The site on myophilin isoform X2 from Nematostella vectensis posed a problem of mixed chemistry. Its helices and loops displayed hydrophobic side chains beside glutamates, lysines and amides, so a binder had to cover the former without stranding the latter away from water or polar partners.

Target sequence: MRVKTRSRAESYFASKCHYHIYACQNTLKSGVVLCKLANAIQPGAIKKINNAKMNFMMMENIENFCNFVQTKGVASQYQFVTIDLFEGKNMHQVLITLNDLKNQTEKL

Starting nanobody (VHH) sequence: QVKLEESGGGLVQAGGSLRLSCAASGRTSGIGLMGWFRQTPGKERELVAAIFIRDGGTHYADSVKGRFTISRDNAKSTVYLQMNSLKPEDTAVYYCAAAITGESEDYWGPGTQVTVSS

Backbone model:
Amino acid sequence: MRVKTRSRAESYFASKCHYHIYACQNTLKSGVVLCKLANAIQPGAIKKINNAKMNFMMMENIENFCNFVQTKGVASQYQFVTIDLFEGKNMHQVLITLNDLKNQTEKL
Amino acid sequence: QVKLEESGGGLVQAGGSLRLSCAASGRTSGIGLMGWFRQTPGKERELVAAIFIRDGGTHYADSVKGRFTISRDNAKSTVYLQMNSLKPEDTAVYYCAAAITGESEDYWGPGTQVTVSS
Repeated sequence: MRVKTRSRAESYFASKCHYHIYACQNTLKSGVVLCKLANAIQPGAIKKINNAKMNFMMMENIENFCNFVQTKGVASQYQFVTIDLFEGKNMHQVLITLNDLKNQTEKL
Repeated sequence: QVKLEESGGGLVQAGGSLRLSCAASGRTSGIGLMGWFRQTPGKERELVAAIFIRDGGTHYADSVKGRFTISRDNAKSTVYLQMNSLKPEDTAVYYCAAAITGESEDYWGPGTQVTVSS
């Protein structure tokens, strides 16, 4: 029996991101999945999710998610910056952020 | 209600340098990302460089890496594009763009012409 409250974005993290770092970057690079996760946690948190393929729009999506993370009590040492994900420069930090975001939002 | 205004464009010979400035005014406190785009007639705008206001991170198009540098003045809402080793193919109208964190619409400047002669 499947738990119906689990978001699609949470399912991605449980099944893909913890085990396949490069597949995780490709899946997350546009920022769409991350913004959907934010809106699943807090409806309306991110007003518009850019679905365009332009790099600037992808970076906007990721930056909006990073701002959301900051508002949810994730301490700065656990936060990632947009270039960590967009250029793949520190995917480990991205995963640290997602894990701490999960911990912070499960306390609610 | 952000106004962007570019300056520093002009005519320069190949191999030369120009520095573009983009001054933001109005409600600038929410800007999280600024960038430079360029456009030639009949083509789509292309991203040249971007800077993240929160952490100072930068991104460059492959065609300009090592030649162009984006930076900002921490005390002012101004970003710069230092363009070195200019080539005729860099000839374009250069636009400044800004994104407010949490808003869906981007703000654009009117553009400044850069012409690189051979």

All structures, and all effects on binding, were computed rather than measured. Numbering ran sequentially along each chain, not by an antibody scheme. Each trial mutated the reference, the best binder so far, and was compared with it.

## Trial 1: positions 33 and 101

The variant combining L to Y at position 33 (CDR1) and T to N at position 101 (CDR3) was predicted to bind far less favorably than the reference. Binder L33 had packed against target F56, M59 and E60, and binder T101 against target N67. The variant could not be placed reliably, and neither mutation could be blamed alone.

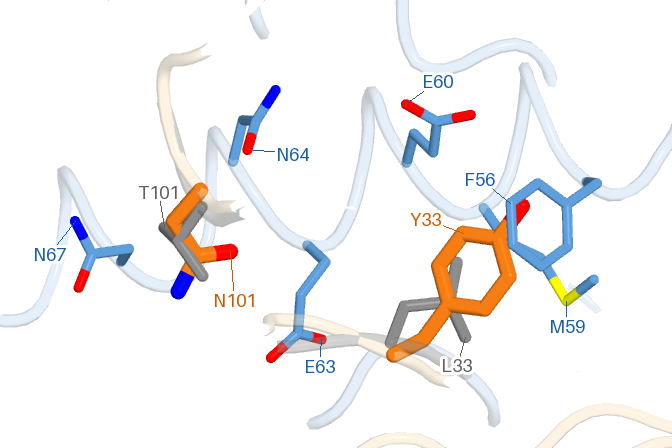
L33Y and T101N overlaid on the reference pose, with old side chains gray, new ones orange and target F56, M59, E60, E63, N64 and N67 blue. Each close-up shows one of several predicted models, with close polar atoms joined by dashes; a bond that most other predictions lack is treated as absent in the text.

## Trial 2: position 35

The predicted effect of G to E at position 35 (CDR1) was detrimental. The glycine had grazed target F56. No dependable pose emerged, but a carboxylate would plausibly be crowded and poorly solvated beside that ring.

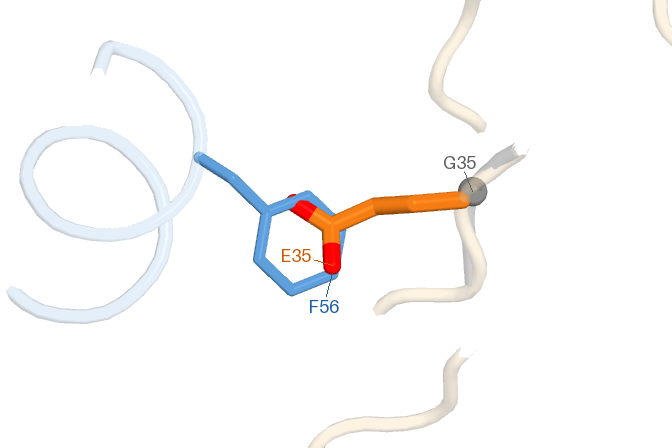
G35E overlaid on the reference pose beside target F56.

## Trial 3: position 54

With R to H at position 54 (CDR2), predicted binding fell sharply. The arginine had formed a salt bridge with target E63. Histidine, shorter and mostly uncharged, probably could not replace it, although the variant's placement was uncertain.

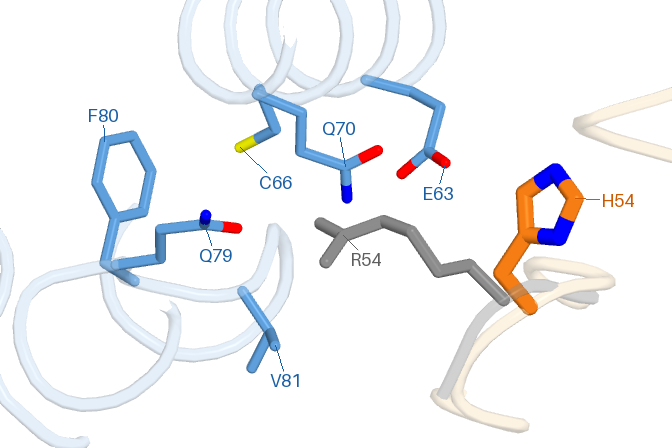
R54H with target E63, C66, Q70, Q79, F80 and V81.

## Trial 4: position 33

Mutation of L to I at position 33 greatly enhanced predicted binding and gave a new reference. Isoleucine retained contact with target F56, M59 and E60 and added E63. Binder R54 gained packing against target C66 and N67 and a hydrogen bond to Q70. Branching nearer the backbone may have seated the neighboring loop better while preserving hydrophobic cover.

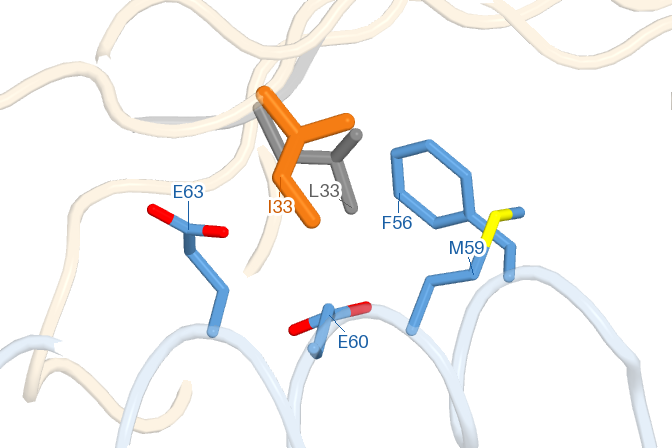
L33I with target F56, M59, E60 and E63.

## Trial 5: position 52

For F to L at position 52 (CDR2), the computed verdict was neutral, and the reference stood. Leucine kept target T82 and I83 and exchanged M59 for E63, suggesting that a ring was dispensable. Elsewhere, binder L47 gained packing while binder I33 and R54 lost some.

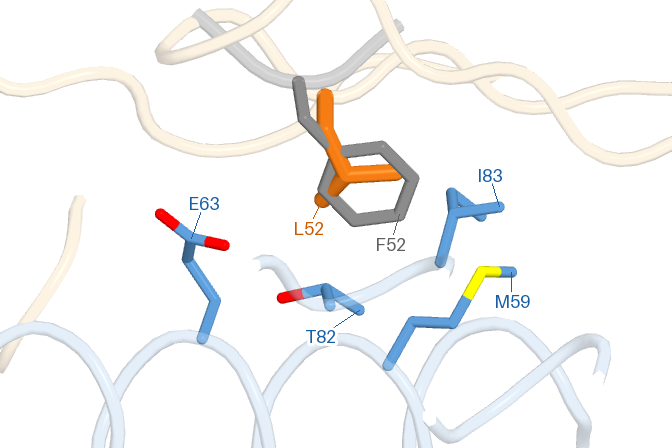
F52L with target M59, E63, T82 and I83.

## Trial 6: position 57

The variant with G to A at position 57 (CDR2) was predicted to bind less favorably than the reference. Glycine had made no persistent contact, whereas alanine brushed target I83. Binder L47 lost packing against target F56, and binder R54 against target C66, so the cost may have been indirect.

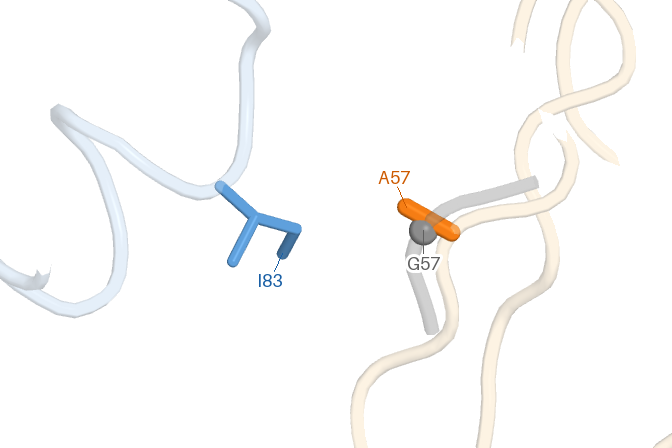
G57A beside target I83.

## Trial 7: position 101

The modelled effect of T to D at position 101 was strongly detrimental. Threonine had rested against target N67, and the variant found no reliable pose. Added negative charge near target E63 was a possible cause.

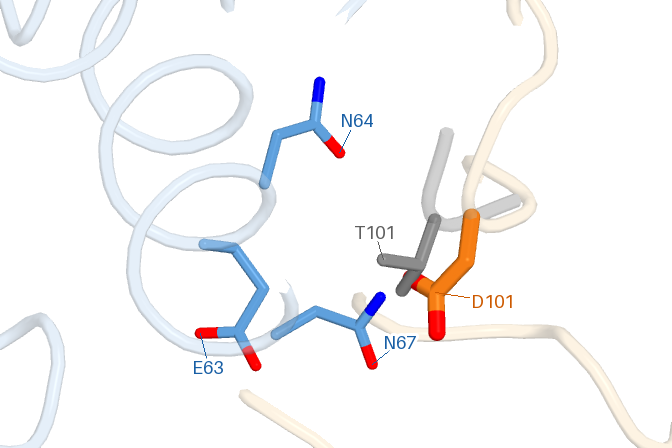
T101D overlaid on the reference pose with target E63, N64 and N67.

## Trial 8: position 99

With A to N at position 99 (CDR3), predicted binding stayed about level, and the mutation was not retained. Alanine had touched target F56 and E60, while asparagine kept only E60. Binder R54 also lost packing against target C66 and N67, without evident cost.

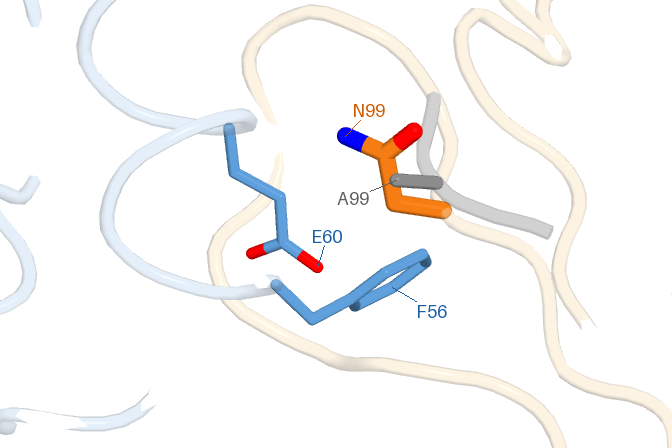
A99N with target F56 and E60.

## Trial 9: positions 32 and 54

Mutation of G to A at position 32 (CDR1) with R to V at position 54 greatly diminished predicted binding. The glycine had only skimmed target E63, whereas the arginine had paired with it and hydrogen-bonded to target Q70. Valine can do neither, which suggested a cause, but the pose was unresolved and the mutations were not separated.

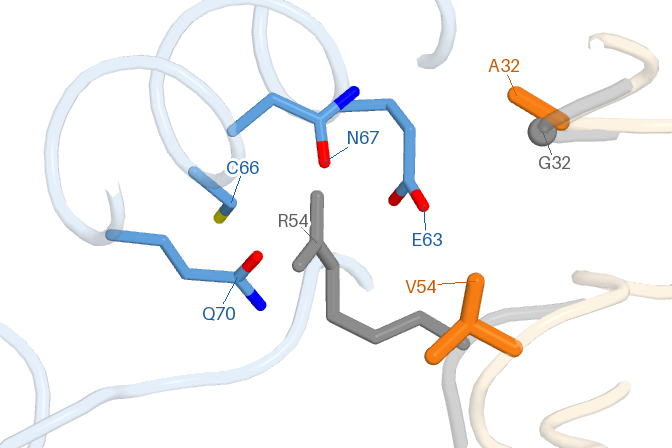
G32A and R54V with target E63, C66, N67 and Q70.

## Trial 10: position 59

For H to I at position 59 (CDR2), the computed verdict was strongly unfavorable. Histidine had packed against target M59 and F86 and hydrogen-bonded to E87. Isoleucine lay against target I83, F86 and E87, probably covering that carboxylate without offering it a polar partner.

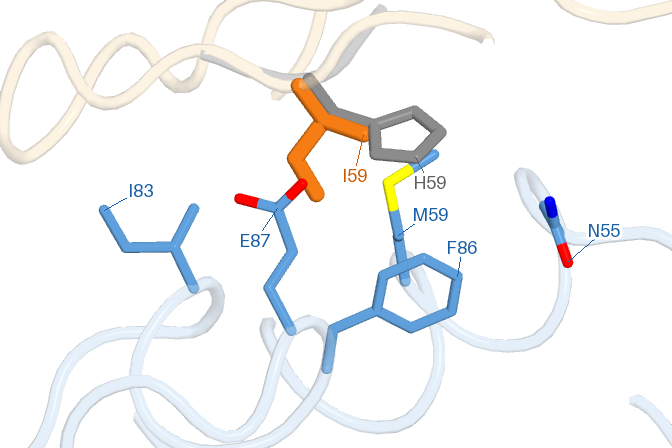
H59I with target N55, M59, I83, F86 and E87.

## Trial 11: positions 52 and 104

The variant combining F to L at position 52 and S to G at position 104 (CDR3) was predicted to bind more favorably than the reference, and both mutations were carried forward. Leucine again traded target M59 for E63. Serine had packed against target K48 and made a backbone hydrogen bond to it, while glycine merely grazed target K48 and N50. Because the leucine alone had been neutral, the gain appeared to require the glycine, although the contacts did not explain why.

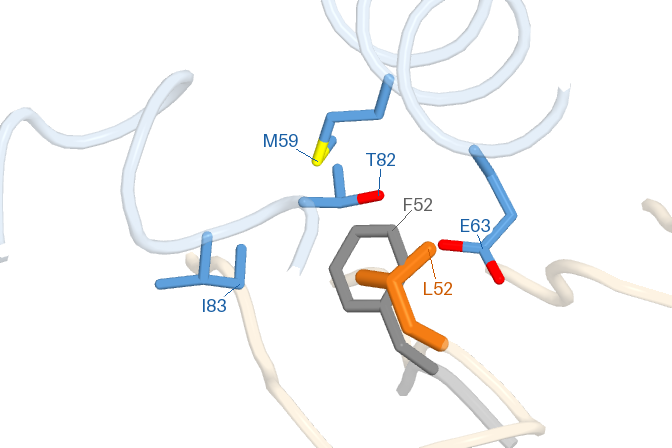
F52L with target M59, E63, T82 and I83.

## Trial 12: position 102

The predicted effect of G to F at position 102 (CDR3) was favorable, and this variant became the reference. Phenylalanine kept glycine's backbone hydrogen bond to target N64, packed against target I46, N64, N67 and F68, and added a main-chain hydrogen bond with target K47. The ring apparently filled unused, partly hydrophobic surface. Binder R54 also gained hydrogen bonds to target Q79 and the F80 backbone.

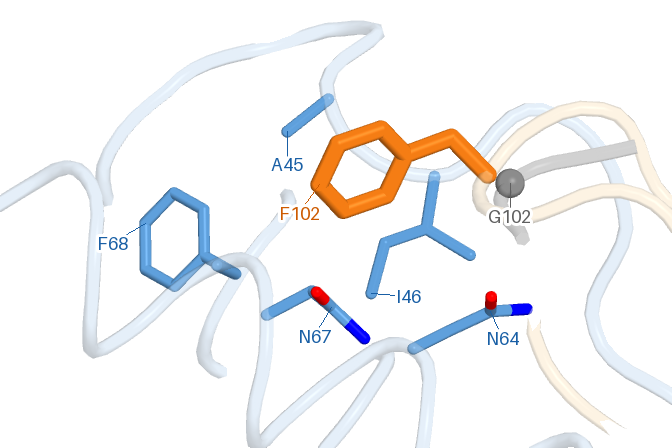
G102F with target A45, I46, N64, N67 and F68.

## Trial 13: position 32

With G to F at position 32, predicted binding dropped steeply. Where glycine had lightly touched target E63, the ring pressed against target E60, E63 and N64, probably shielding these polar groups from water. Hydrogen bonds from binder R54 to target Q79 and from binder F102 to target K47 disappeared.

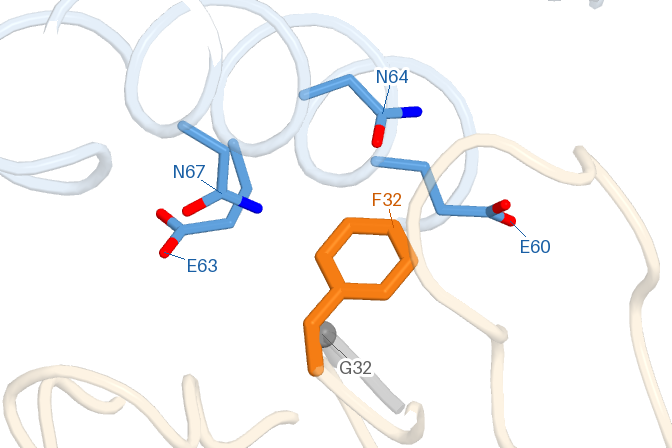
G32F with target E60, E63, N64 and N67.

## Trial 14: positions 32 and 102

Mutation of G to S at position 32 with F to I at position 102 diminished predicted binding. Serine, like glycine, scarcely reached target E63. Isoleucine lost the phenylalanine's packing and hydrogen bonds and only brushed target K47. That loss seemed the likelier cause, though neither mutation was tested alone.

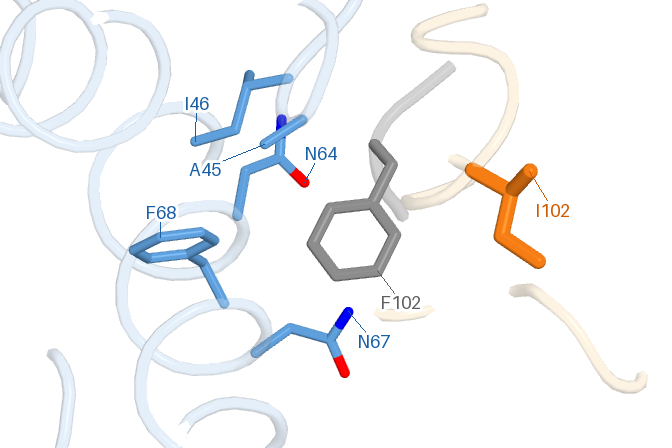
F102I with target A45, I46, N64, N67 and F68.

## Trial 15: positions 97 and 104

For A to W at position 97 (CDR3) with G to L at position 104, the computed verdict was strongly unfavorable. The alanine had made glancing contact with target F56, and the glycine with target K48 and E60. The added bulk may not have fitted, but no trustworthy pose was available to confirm this.

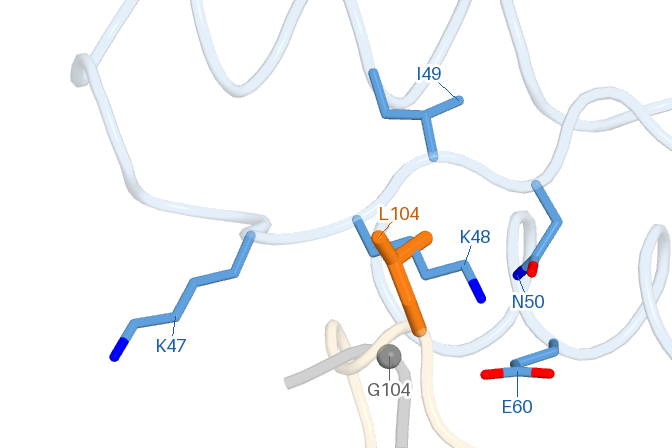
G104L overlaid on the reference pose with target K47, K48, I49, N50 and E60.

## Trial 16: position 57

The variant with G to Q at position 57 was predicted to bind about as favorably as the reference, which was kept. Glycine had just reached target I83, whereas glutamine packed against target V81 and I83. This packing, which alanine had lacked, may have offset the loss of hydrogen bonds from binder R54 to target Q79 and F80.

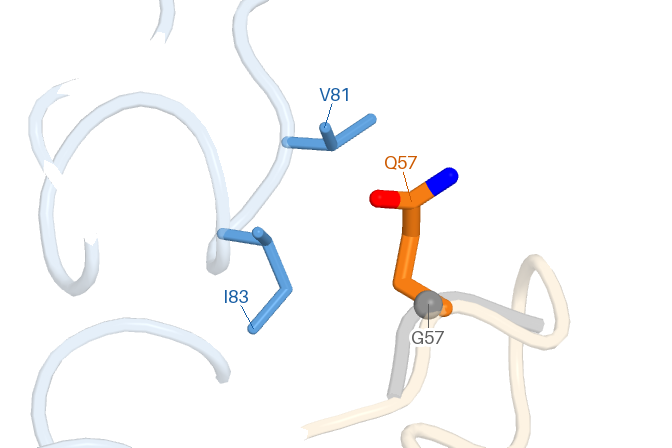
G57Q with target V81 and I83.

## Trial 17: position 104

The predicted effect of G to L at position 104 alone was detrimental. Leucine replaced glycine's faint contacts with packing against target K47 and K48 and a backbone hydrogen bond to K48. However, target K47 lost its hydrogen bond with binder F102 and its salt bridge with binder E103, which probably mattered more. The decline was milder than in trial 15, suggesting that the tryptophan had added harm there.

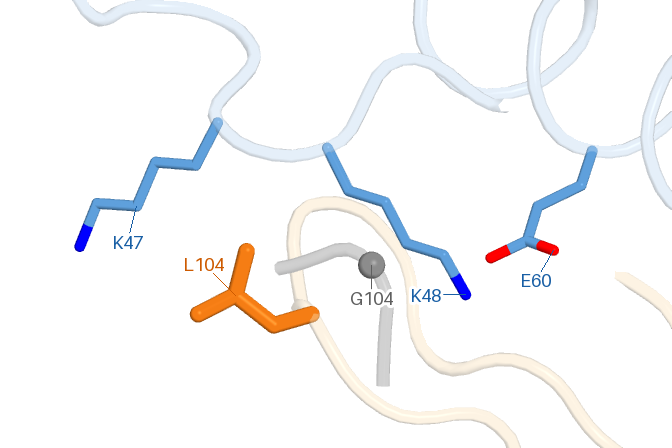
G104L with target K47, K48 and E60.

## Final design

The best design, from trial 12, carried L33I, F52L, G102F and S104G. It was predicted to bind far better than the starting nanobody, with a confidently modelled interface.

Final sequence: QVKLEESGGGLVQAGGSLRLSCAASGRTSGIGIMGWFRQTPGKERELVAAILIRDGGTHYADSVKGRFTISRDNAKSTVYLQMNSLKPEDTAVYYCAAAITFEGEDYWGPGTQVTVSS

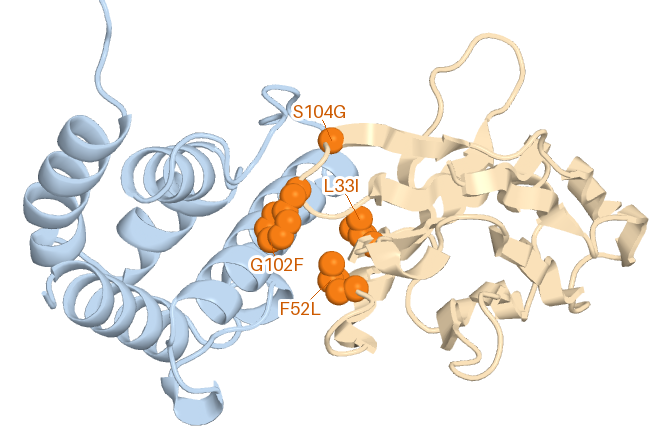
The final complex, with the target pale blue, the binder pale orange and the mutated side chains as orange spheres.

The predictions favored hydrophobic cover around target F56, supplied by binder I33 and framework F37 and L47, and an aromatic ring at binder position 102 against target I46 and F68. Either leucine or phenylalanine served at position 52. The target's charged groups were best met by polar partners: binder R54 for target E63, binder H59 for target E87 and probably binder E103 for target K47. Glycine was favored at binder positions 32, 35 and 104. The changes to avoid, by these predictions, were bulk at positions 32, 104 and probably 97, acidic side chains at 35 and 101, and replacements that removed the polar contacts of binder R54 or H59.